# Substitutions in a minibinder against a four helix bundle protein

The target was a four helix bundle protein.

Target sequence: MALSNELPVYVETYHYIQAVIDTQKNFPRDVKHTVGQEWIKIAISLPTFIVKANMFKSEREAYLTDFICEFEHCKLIVRLAGDNRWISRKQQSNLMYLEATIGKQVTAWKNASKKKYRKRTSADETD

Starting binder sequence: SDDDIEDELIAAMAKASAEVLQKALDDGEIDALERFGELLALFAKNLGLSPEETREYAEGIKAGDKEVIEKVVELMRSL

Predicted structure:
């Protein structure tokens, strides 16, 4: 089993967290300590779902679903930040590329996990 | 085995990332290309790249080299 921090999705999630920390500094004061702090909190929690999904085969799909749900909250904050002009177009574009990469990788992992889990349960084999 | 499963997982992640890499090239997004160049090493085994090829292609991606990037995208799509 690969170490969690060697997975492509983990590496990109770490980069996203760095981008979140850097970008929330541009938020107006009245939203930095509310929306900005919430954004950081959610982003920092994301690697935990990756670690658990990597460690626990039978619960992998559920942990990846939890990742996706929390990550949608991050995407909403980025959209709000762009719509309200709290961040530049360049900053928003950078975040959106990270979000697209992470989202596609998590979805691919979840789909592979669904096929593997169903086959193993159906075959009643030990790994 | 677990090793075979991990290879399939990383290949699926690489394949899923191909269109983002292509879009980053089309849009001229240098920061995204630099991150993909650094990410390439994690996909190298699945793409059949030697260590030397990995280094050369990573530098090409970071530099925005269209020919290199399109080669990598095609390798990723074929997974």
């Amino acid at each position: 089993m690969a170490l969690s921090n060697e997975l492509p999705v983990y590496v990109e999630t770490y980069h996203y967290i760095q981008a979140v920390i850097d970008t929330q500094k541009n938020f107006p004061r009245d939203v930095k300590h509310t929306v900005g702090q919430e954004w950081i909190k959610i982003a920092i929690s994301l690697p935990t779902f990756i670690v658990k999904a990597n460690m626990f085969k039978s619960e992998r799909e559920a942990y990846l679903t939890d990742f996706i749900c929390e990550f949608e909250h991050c995407k909403l904050i980025v959209r709000l930040a762009g719509d309200n002009r709290w961040i530049s177009r360049k900053q928003q574009s950078n975040l959106m590329y990270l979000e697209a990469t992470i989202g596609k990788q998590v979805t691919a992992w979840k789909n592979a996990s669904k096929k593997k889990y169903r086959k193993r349960t159906s075959a009643d084999e030990t790994d | 085995s677990d090793d075979d499963i991990e290879d399939e997982l990383i290949a699926a992640m690489a394949k899923a990332s191909a269109e983002v890499l292509q879009k980053a090239l089309d849009d001229g997004e240098i920061d995204a290309l630099e991150r993909f160049g650094e990410l390439l090493a994690l996909f190298a085994k699945n793409l059949g790249l030697s260590p030397e090829e990995t280094r050369e292609y990573a530098e090409g991606i970071k530099a925005g080299d269209k020919e290199v990037i399109e080669k990598v995208v095609e390798l990723m799509r074929s997974l």

All structures and outcomes described here were computed rather than measured, and real binding may differ.

## I5D

The I5D variant was superior to the starting design by the score and became the running best. In the binder's first helix, Ile5 had rested against target Lys116. Aspartate kept that contact and added a salt bridge to the same lysine, suggesting that a complementary charge suited this site better than hydrocarbon alone.

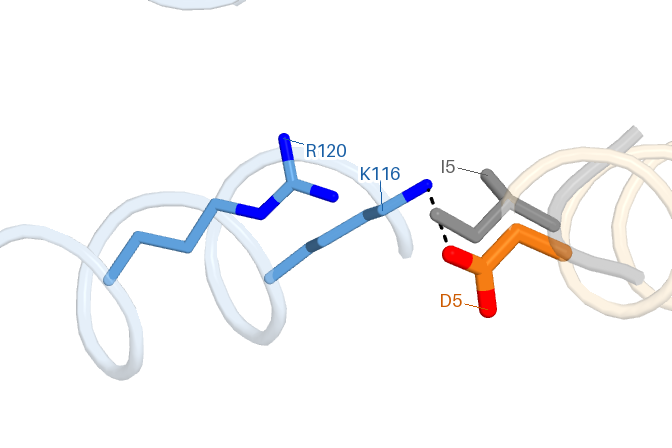
I5D is shown with the old side chain in gray, the new one in orange, and target Lys116 and Arg120 in blue. In every panel, a dashed line is a polar contact in that particular model; a bond that most other predictions lack is treated as absent in the text.

## I10D

With I10D, the design was expected to be a far weaker binder. Ile10, in the binder's first helix, had packed against target Pro8, whereas the variant could not be placed reliably on the target. A proline ring offers a carboxylate no hydrogen bond donor, so burying a charge there was probably costly.

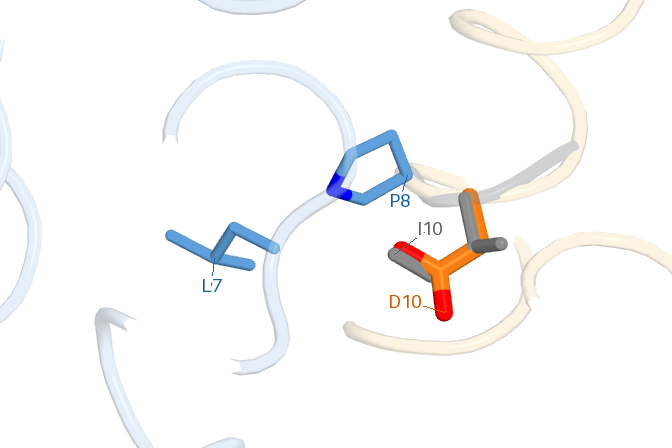
I10D is shown beside target Leu7 and Pro8.

## D27M

D27M was far inferior to the running best by the score. Asp27, late in the binder's first helix, had formed a hydrogen bond with target Tyr97. With methionine, no dependable binding arrangement emerged, perhaps because its sulfur is a poor stand-in for a carboxylate as a hydrogen bond acceptor.

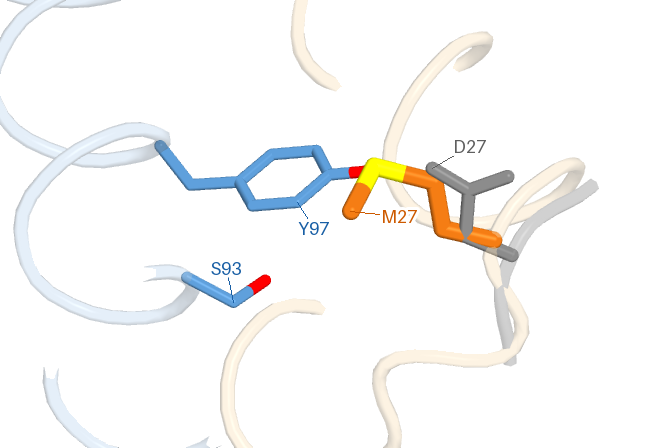
The D27M variant is laid onto the earlier pose, with target Ser93 and Tyr97.

## A24V + E29L

Together, A24V + E29L were expected to give a weaker binder. Binder Ala24 in the first helix and Glu29 in the following loop had both touched target Tyr97, and Glu29 had also hydrogen-bonded to target Ser93. The variant's placement was uncertain. Crowding by valine or the loss of the hydrogen bond could have been responsible.

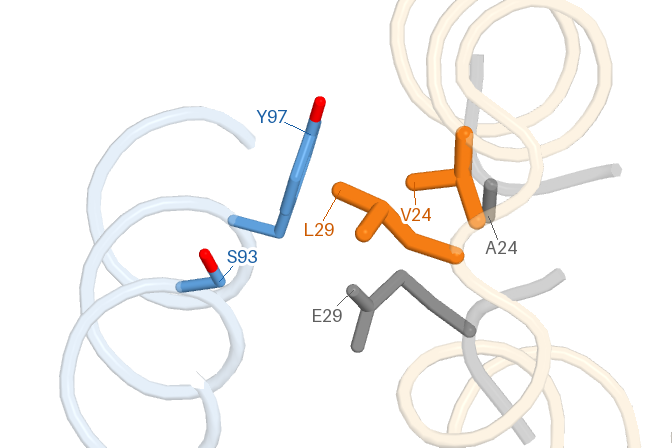
A24V + E29L are shown near target Ser93 and Tyr97.

## F36I

By the score, F36I was inferior. Phe36, in the binder's second helix, had only grazed target Thr101, and isoleucine made no consistent contact with the target. So small a change at the interface did not readily explain the result.

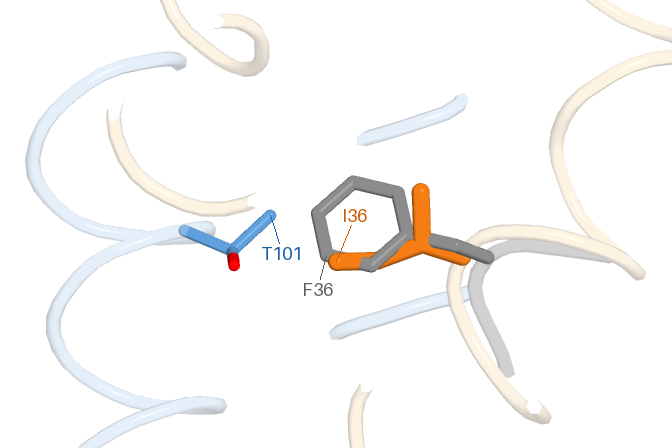
F36I is shown with target Thr101.

## A24L + R35L

The A24L + R35L variant was inferior by the score. Binder Ala24 had touched target Tyr97, while Arg35 in the binder's second helix had lain against target His15 and Leu98 and hydrogen-bonded to Asn94. The variant adopted a different pose, with its Leu24 against target Ile21 and Ile44, and its Leu35 against target Lys41 and Ile44. These new contacts apparently did not make up for the original ones.

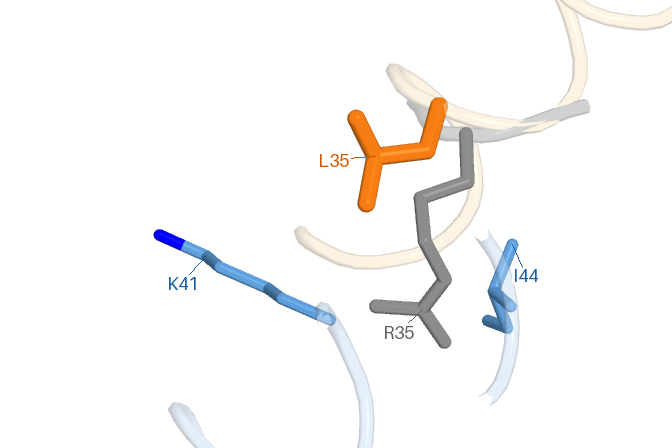
R35L is shown with target Lys41 and Ile44, the old binder laid onto the new pose.

## I10A

I10A was expected to make a weaker binder. Shortening binder Ile10 removed its packing against target Pro8, and alanine found no lasting partner. Alongside I10D, this suggested that losing nonpolar bulk here was harmful and introducing a negative charge more so.

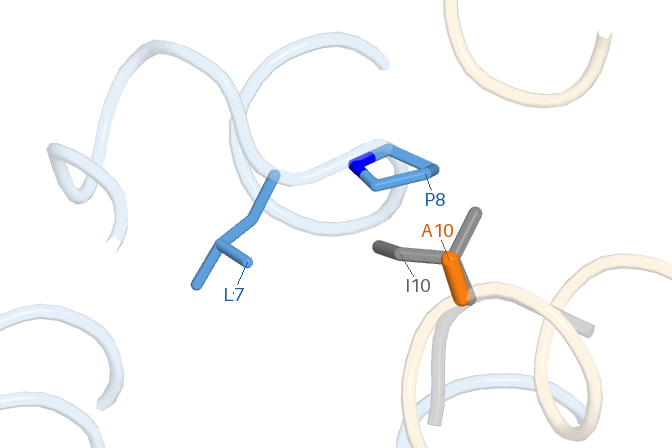
I10A is shown next to target Leu7 and Pro8.

## A16D + V20E

The pair A16D + V20E proved far inferior by the score. Along the binder's first helix, Ala16 had met target Lys104, and Val20 had nestled among target Tyr97, Ala100 and Lys104. No trustworthy complex was predicted for the variant. An acid near a lysine can look attractive, but these positions probably needed to fit against nonpolar surface, including the lysine's hydrocarbon stem. Neither substitution was tested alone.

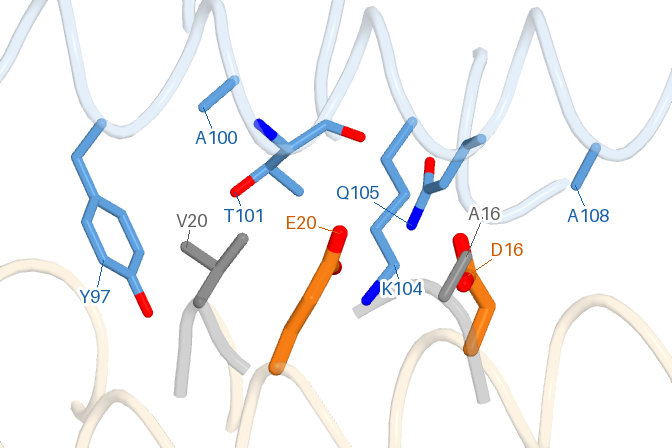
A16D + V20E are shown among target residues including Tyr97, Ala100 and Lys104.

## E6Q + A12V

E6Q + A12V was expected to be a stronger binder, and both substitutions joined I5D in the running best. Both lay in the binder's first helix. Its Glu6 had touched target Met1 and Ala2 and hydrogen-bonded to their backbone, while glutamine kept only the packing with Ala2. Binder Ala12 had scarcely reached target Ala108, but valine settled against it, and binder Leu9 gained contact with target Leu7. Fuller packing may have outweighed the lost hydrogen bonds, although neither substitution could be credited separately.

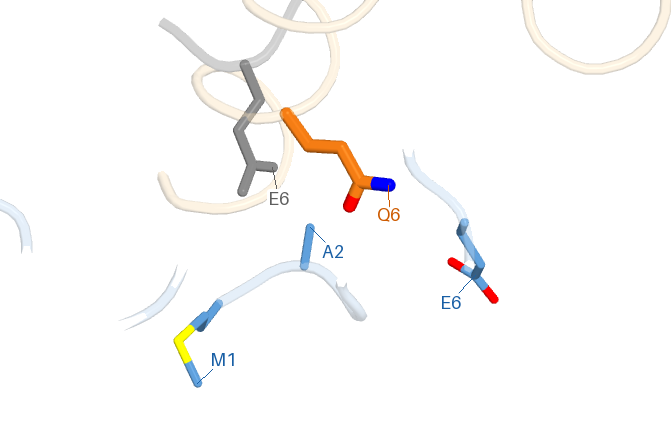
E6Q is shown with target Met1, Ala2 and Glu6.

## E29D

E29D was far inferior to the new running best by the score. Like glutamate, aspartate in this binder loop hydrogen-bonded to target Ser93 and touched Tyr97, so the contacts did not explain the drop. The shorter side chain may have reached those partners with less favorable geometry.

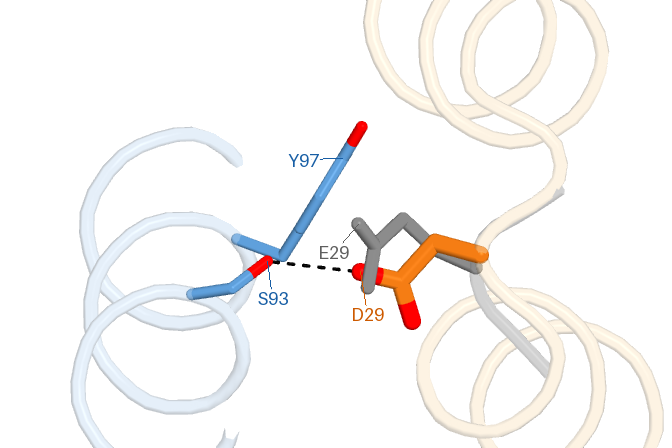
E29D is shown beside target Ser93 and Tyr97.

## E8Q + I10M

Combining E8Q + I10M was expected to produce a much weaker binder. Glu8, in the binder's first helix, had formed a salt bridge with target Lys116, which neutral glutamine merely brushed. Binder Met10 still met target Pro8, as isoleucine had, but the pose shifted. The lost charge pair and the more flexible side chain were both plausible causes.

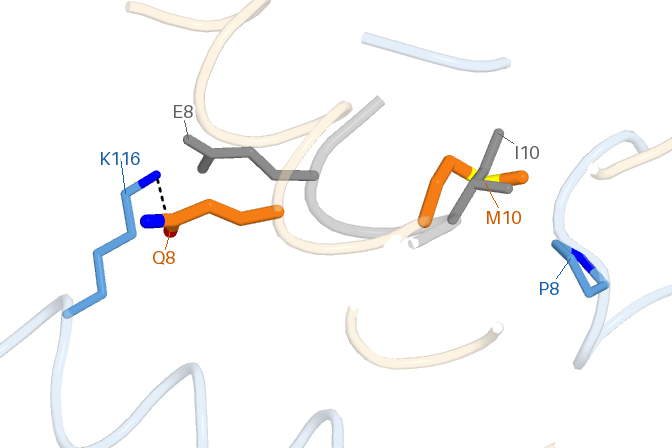
E8Q + I10M are shown with target Pro8 and Lys116.

## L9Q

The L9Q variant was far superior by the score and became the running best, retaining I5D + E6Q + A12V. Leu9, in the binder's first helix, had packed against target Leu7 and Trp109. Glutamine stayed against Trp109 and added a hydrogen bond to it. Tryptophan has a polar ring NH as well as a broad nonpolar face, which may explain why an amide suited it.

Elsewhere, binder Asp2 gained a salt bridge with target Lys57, and binder Asp5 gained contact with that lysine and a salt bridge with target Arg60. Binder Asp31 lost its salt bridge to target Lys90, and binder Phe43 lost contact with target Pro8. The benefit may therefore have involved adjustments across the interface.

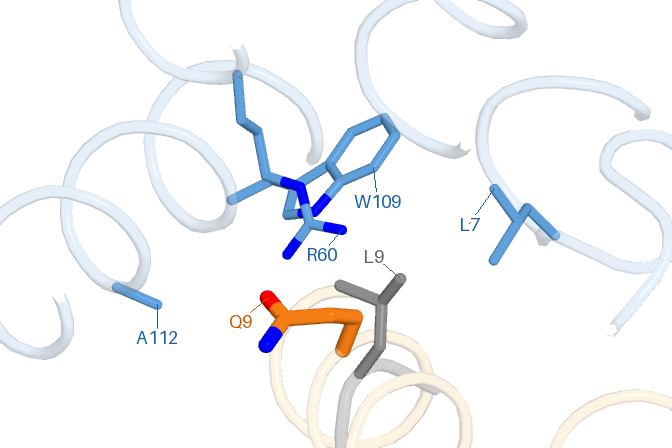
L9Q is shown among target Leu7, Arg60, Trp109 and Ala112.

## R35L

On its own, R35L was expected to give a far weaker binder. Leucine preserved the contacts of binder Arg35 with target His15 and Leu98 but could not hydrogen-bond to target Asn94. Binder Asp31 and Phe43 regained their earlier contacts, while binder Leu39 and Leu42 parted from target Pro8 and Glu6, respectively. Nonpolar packing alone seemed unable to replace arginine's polar tip.

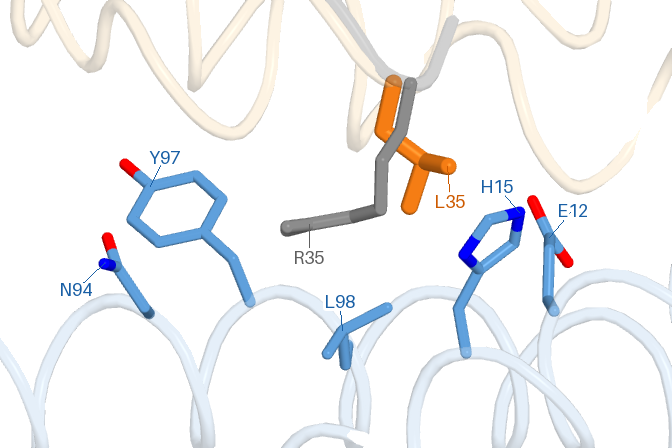
R35L is shown with target residues including His15, Asn94 and Leu98.

## A24G + L39A

By the score, A24G + L39A was greatly inferior. Binder Ala24 had rested on target Tyr97, which glycine hardly reached. Leu39, in the binder's second helix, had covered target Pro8, Val11 and Glu12, whereas alanine only skimmed Glu12. Binder Val20 also lost contact with target Tyr97. Both substitutions removed packing surface, and either could have driven the result.

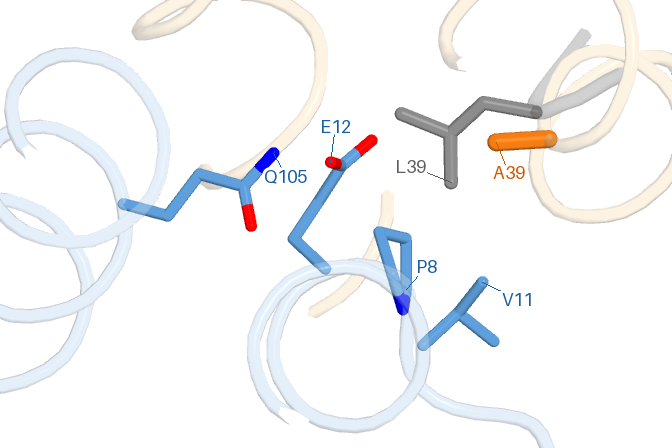
L39A is shown near target Pro8, Val11, Glu12 and Gln105.

## R35S

The R35S variant was expected to be a much weaker binder. Serine kept none of binder Arg35's contacts with target His15, Asn94 and Leu98. Binder Leu39 also lost target Pro8 and Val11, and binder Leu42 lost target Glu6. Gains by binder Asp2 with target Met1, and by binder Asp31 with target Lys90 and Asn94, did not compensate. Taken with R35L, this implied that the position needed both reach and polarity.

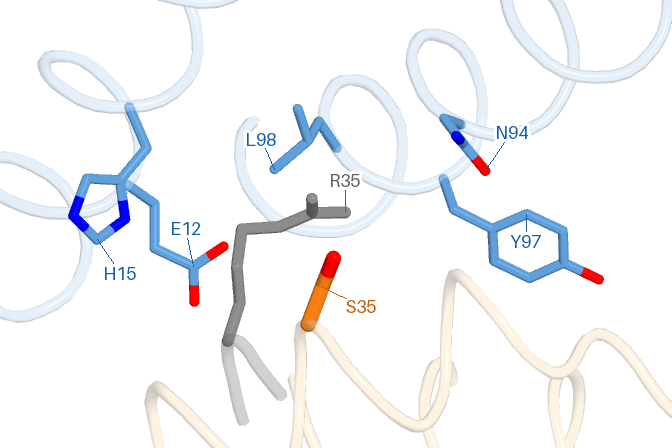
R35S is shown with target Glu12, His15, Asn94, Tyr97 and Leu98.

## D2P + M13V

D2P + M13V came out far inferior by the score. Near the start of the binder's first helix, proline removed the salt bridge from Asp2 to target Lys57. Further along, binder Met13 had spanned target Leu7, Pro8, Val9, Gln105 and Trp109, while valine reached only Pro8 and Gln105. Binder Gln9 lost its hydrogen bond to target Trp109, and binder Val20 its contact with target Tyr97, although the binder's Asp31 and Phe43 contacts returned. The effects of lost charge and reduced packing could not be separated.

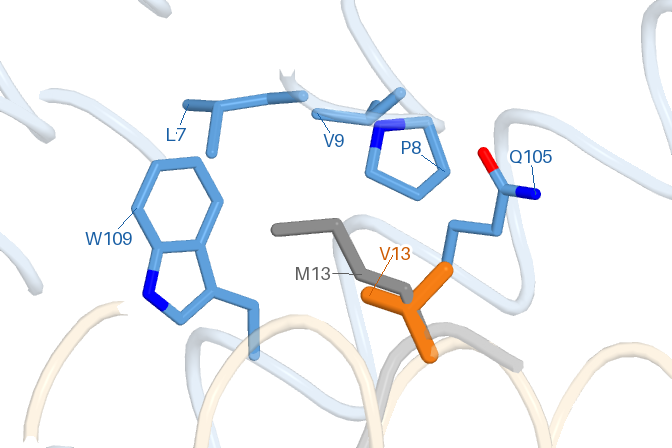
M13V is shown among target Leu7, Pro8, Val9, Gln105 and Trp109.

## Q6W

Q6W was comparable by the score and was not carried forward. Binder Gln6 had touched target Ala2 and Leu7 and hydrogen-bonded to the backbone of Leu3. Tryptophan gave up that bond but spread across target Ala2, Leu3, Glu6 and Leu7. The binder's Asp31 and Phe43 contacts returned, while its Leu42 lost target Glu6. Broader packing may have roughly balanced the losses.

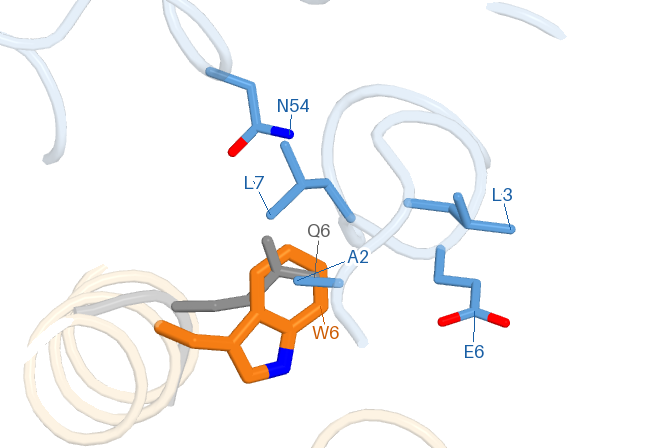
Q6W is shown with target Ala2, Leu3, Glu6, Leu7 and Asn54.

## D27L

With D27L, a far weaker binder was expected. Binder Asp27 had both hydrogen-bonded to and leaned on target Tyr97, and the leucine variant had no reliably predicted position on the target. As with methionine, a nonpolar side chain seemed a poor replacement for that hydrogen bond partner.

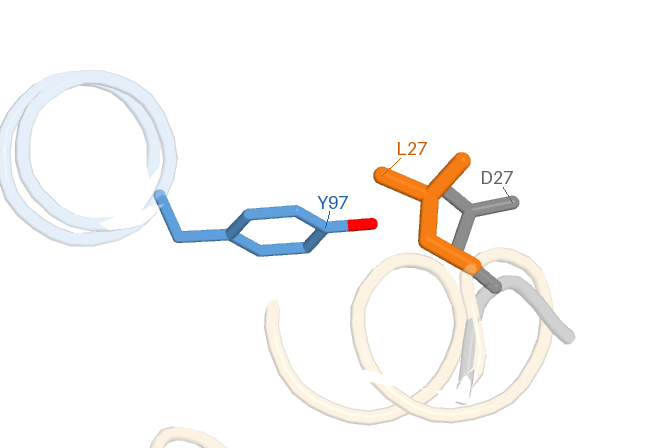
The D27L variant is laid onto the earlier pose, with target Tyr97.

## E29D in the design carrying L9Q

Made in this background, E29D was again far inferior by the score. This time aspartate held neither of binder Glu29's contacts with target Ser93 and Tyr97. Binder Ala24 lost its packing and binder Asp27 its hydrogen bond with that tyrosine, and binder Val20 lost target Ala100. New contacts from binder Arg35 to target Tyr97 and binder Phe43 to target Pro8 did not offset this. Since charge was unchanged, both E29D variants pointed to the importance of glutamate's length.

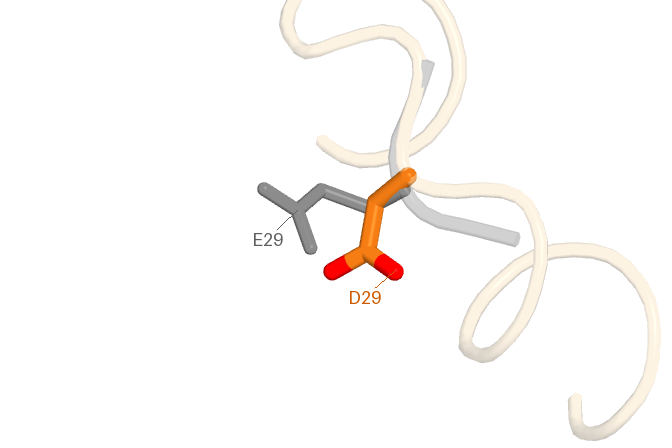
E29D is shown with the old binder laid onto the new pose.

## The overall best design

The best design carried I5D + E6Q + L9Q + A12V. It was expected to be a far stronger binder than the starting design, and its interface was predicted with confidence.

Final binder sequence: SDDDDQDEQIAVMAKASAEVLQKALDDGEIDALERFGELLALFAKNLGLSPEETREYAEGIKAGDKEVIEKVVELMRSL

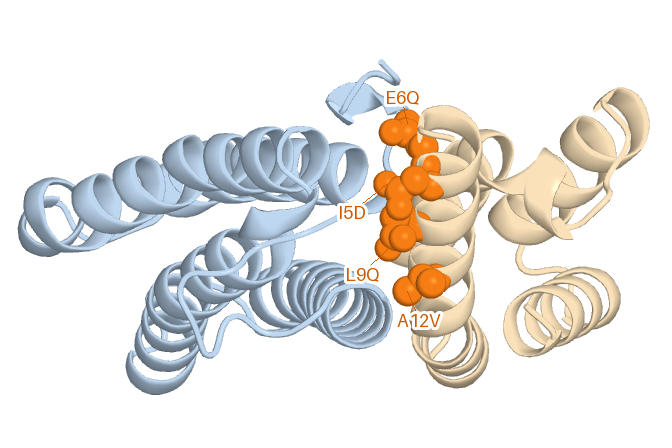
The final complex is shown with the target in pale blue, the binder in pale orange, and side chains that differ from the start as orange spheres.

## What this target wants from a binder

The predictions favored acidic side chains early in the binder's first helix, where Asp2, Asp5 and Glu8 faced the target's Lys57, Arg60 and Lys116. Beside target Trp109, they strongly preferred glutamine to leucine at binder position 9. Binder position 6 accepted glutamine and tryptophan about equally.

Nonpolar packing came from binder Ile10, Val12, Met13, Ala16, Val20 and Ala24, joined by Leu39 and Leu42 on its second helix. These covered the target around Pro8 and along the helix from Tyr97 to Ala112. Of these binder residues, only Ile10 was varied alone, so support for the others was less direct.

At the far end, the predictions favored precise hydrogen bond partners: binder Asp27 for target Tyr97, binder Glu29 for target Ser93, and binder Arg35 for target Asn94. They argued against making these positions hydrophobic, shortening binder Glu29 or Arg35, and shrinking the nonpolar face or placing acids within it.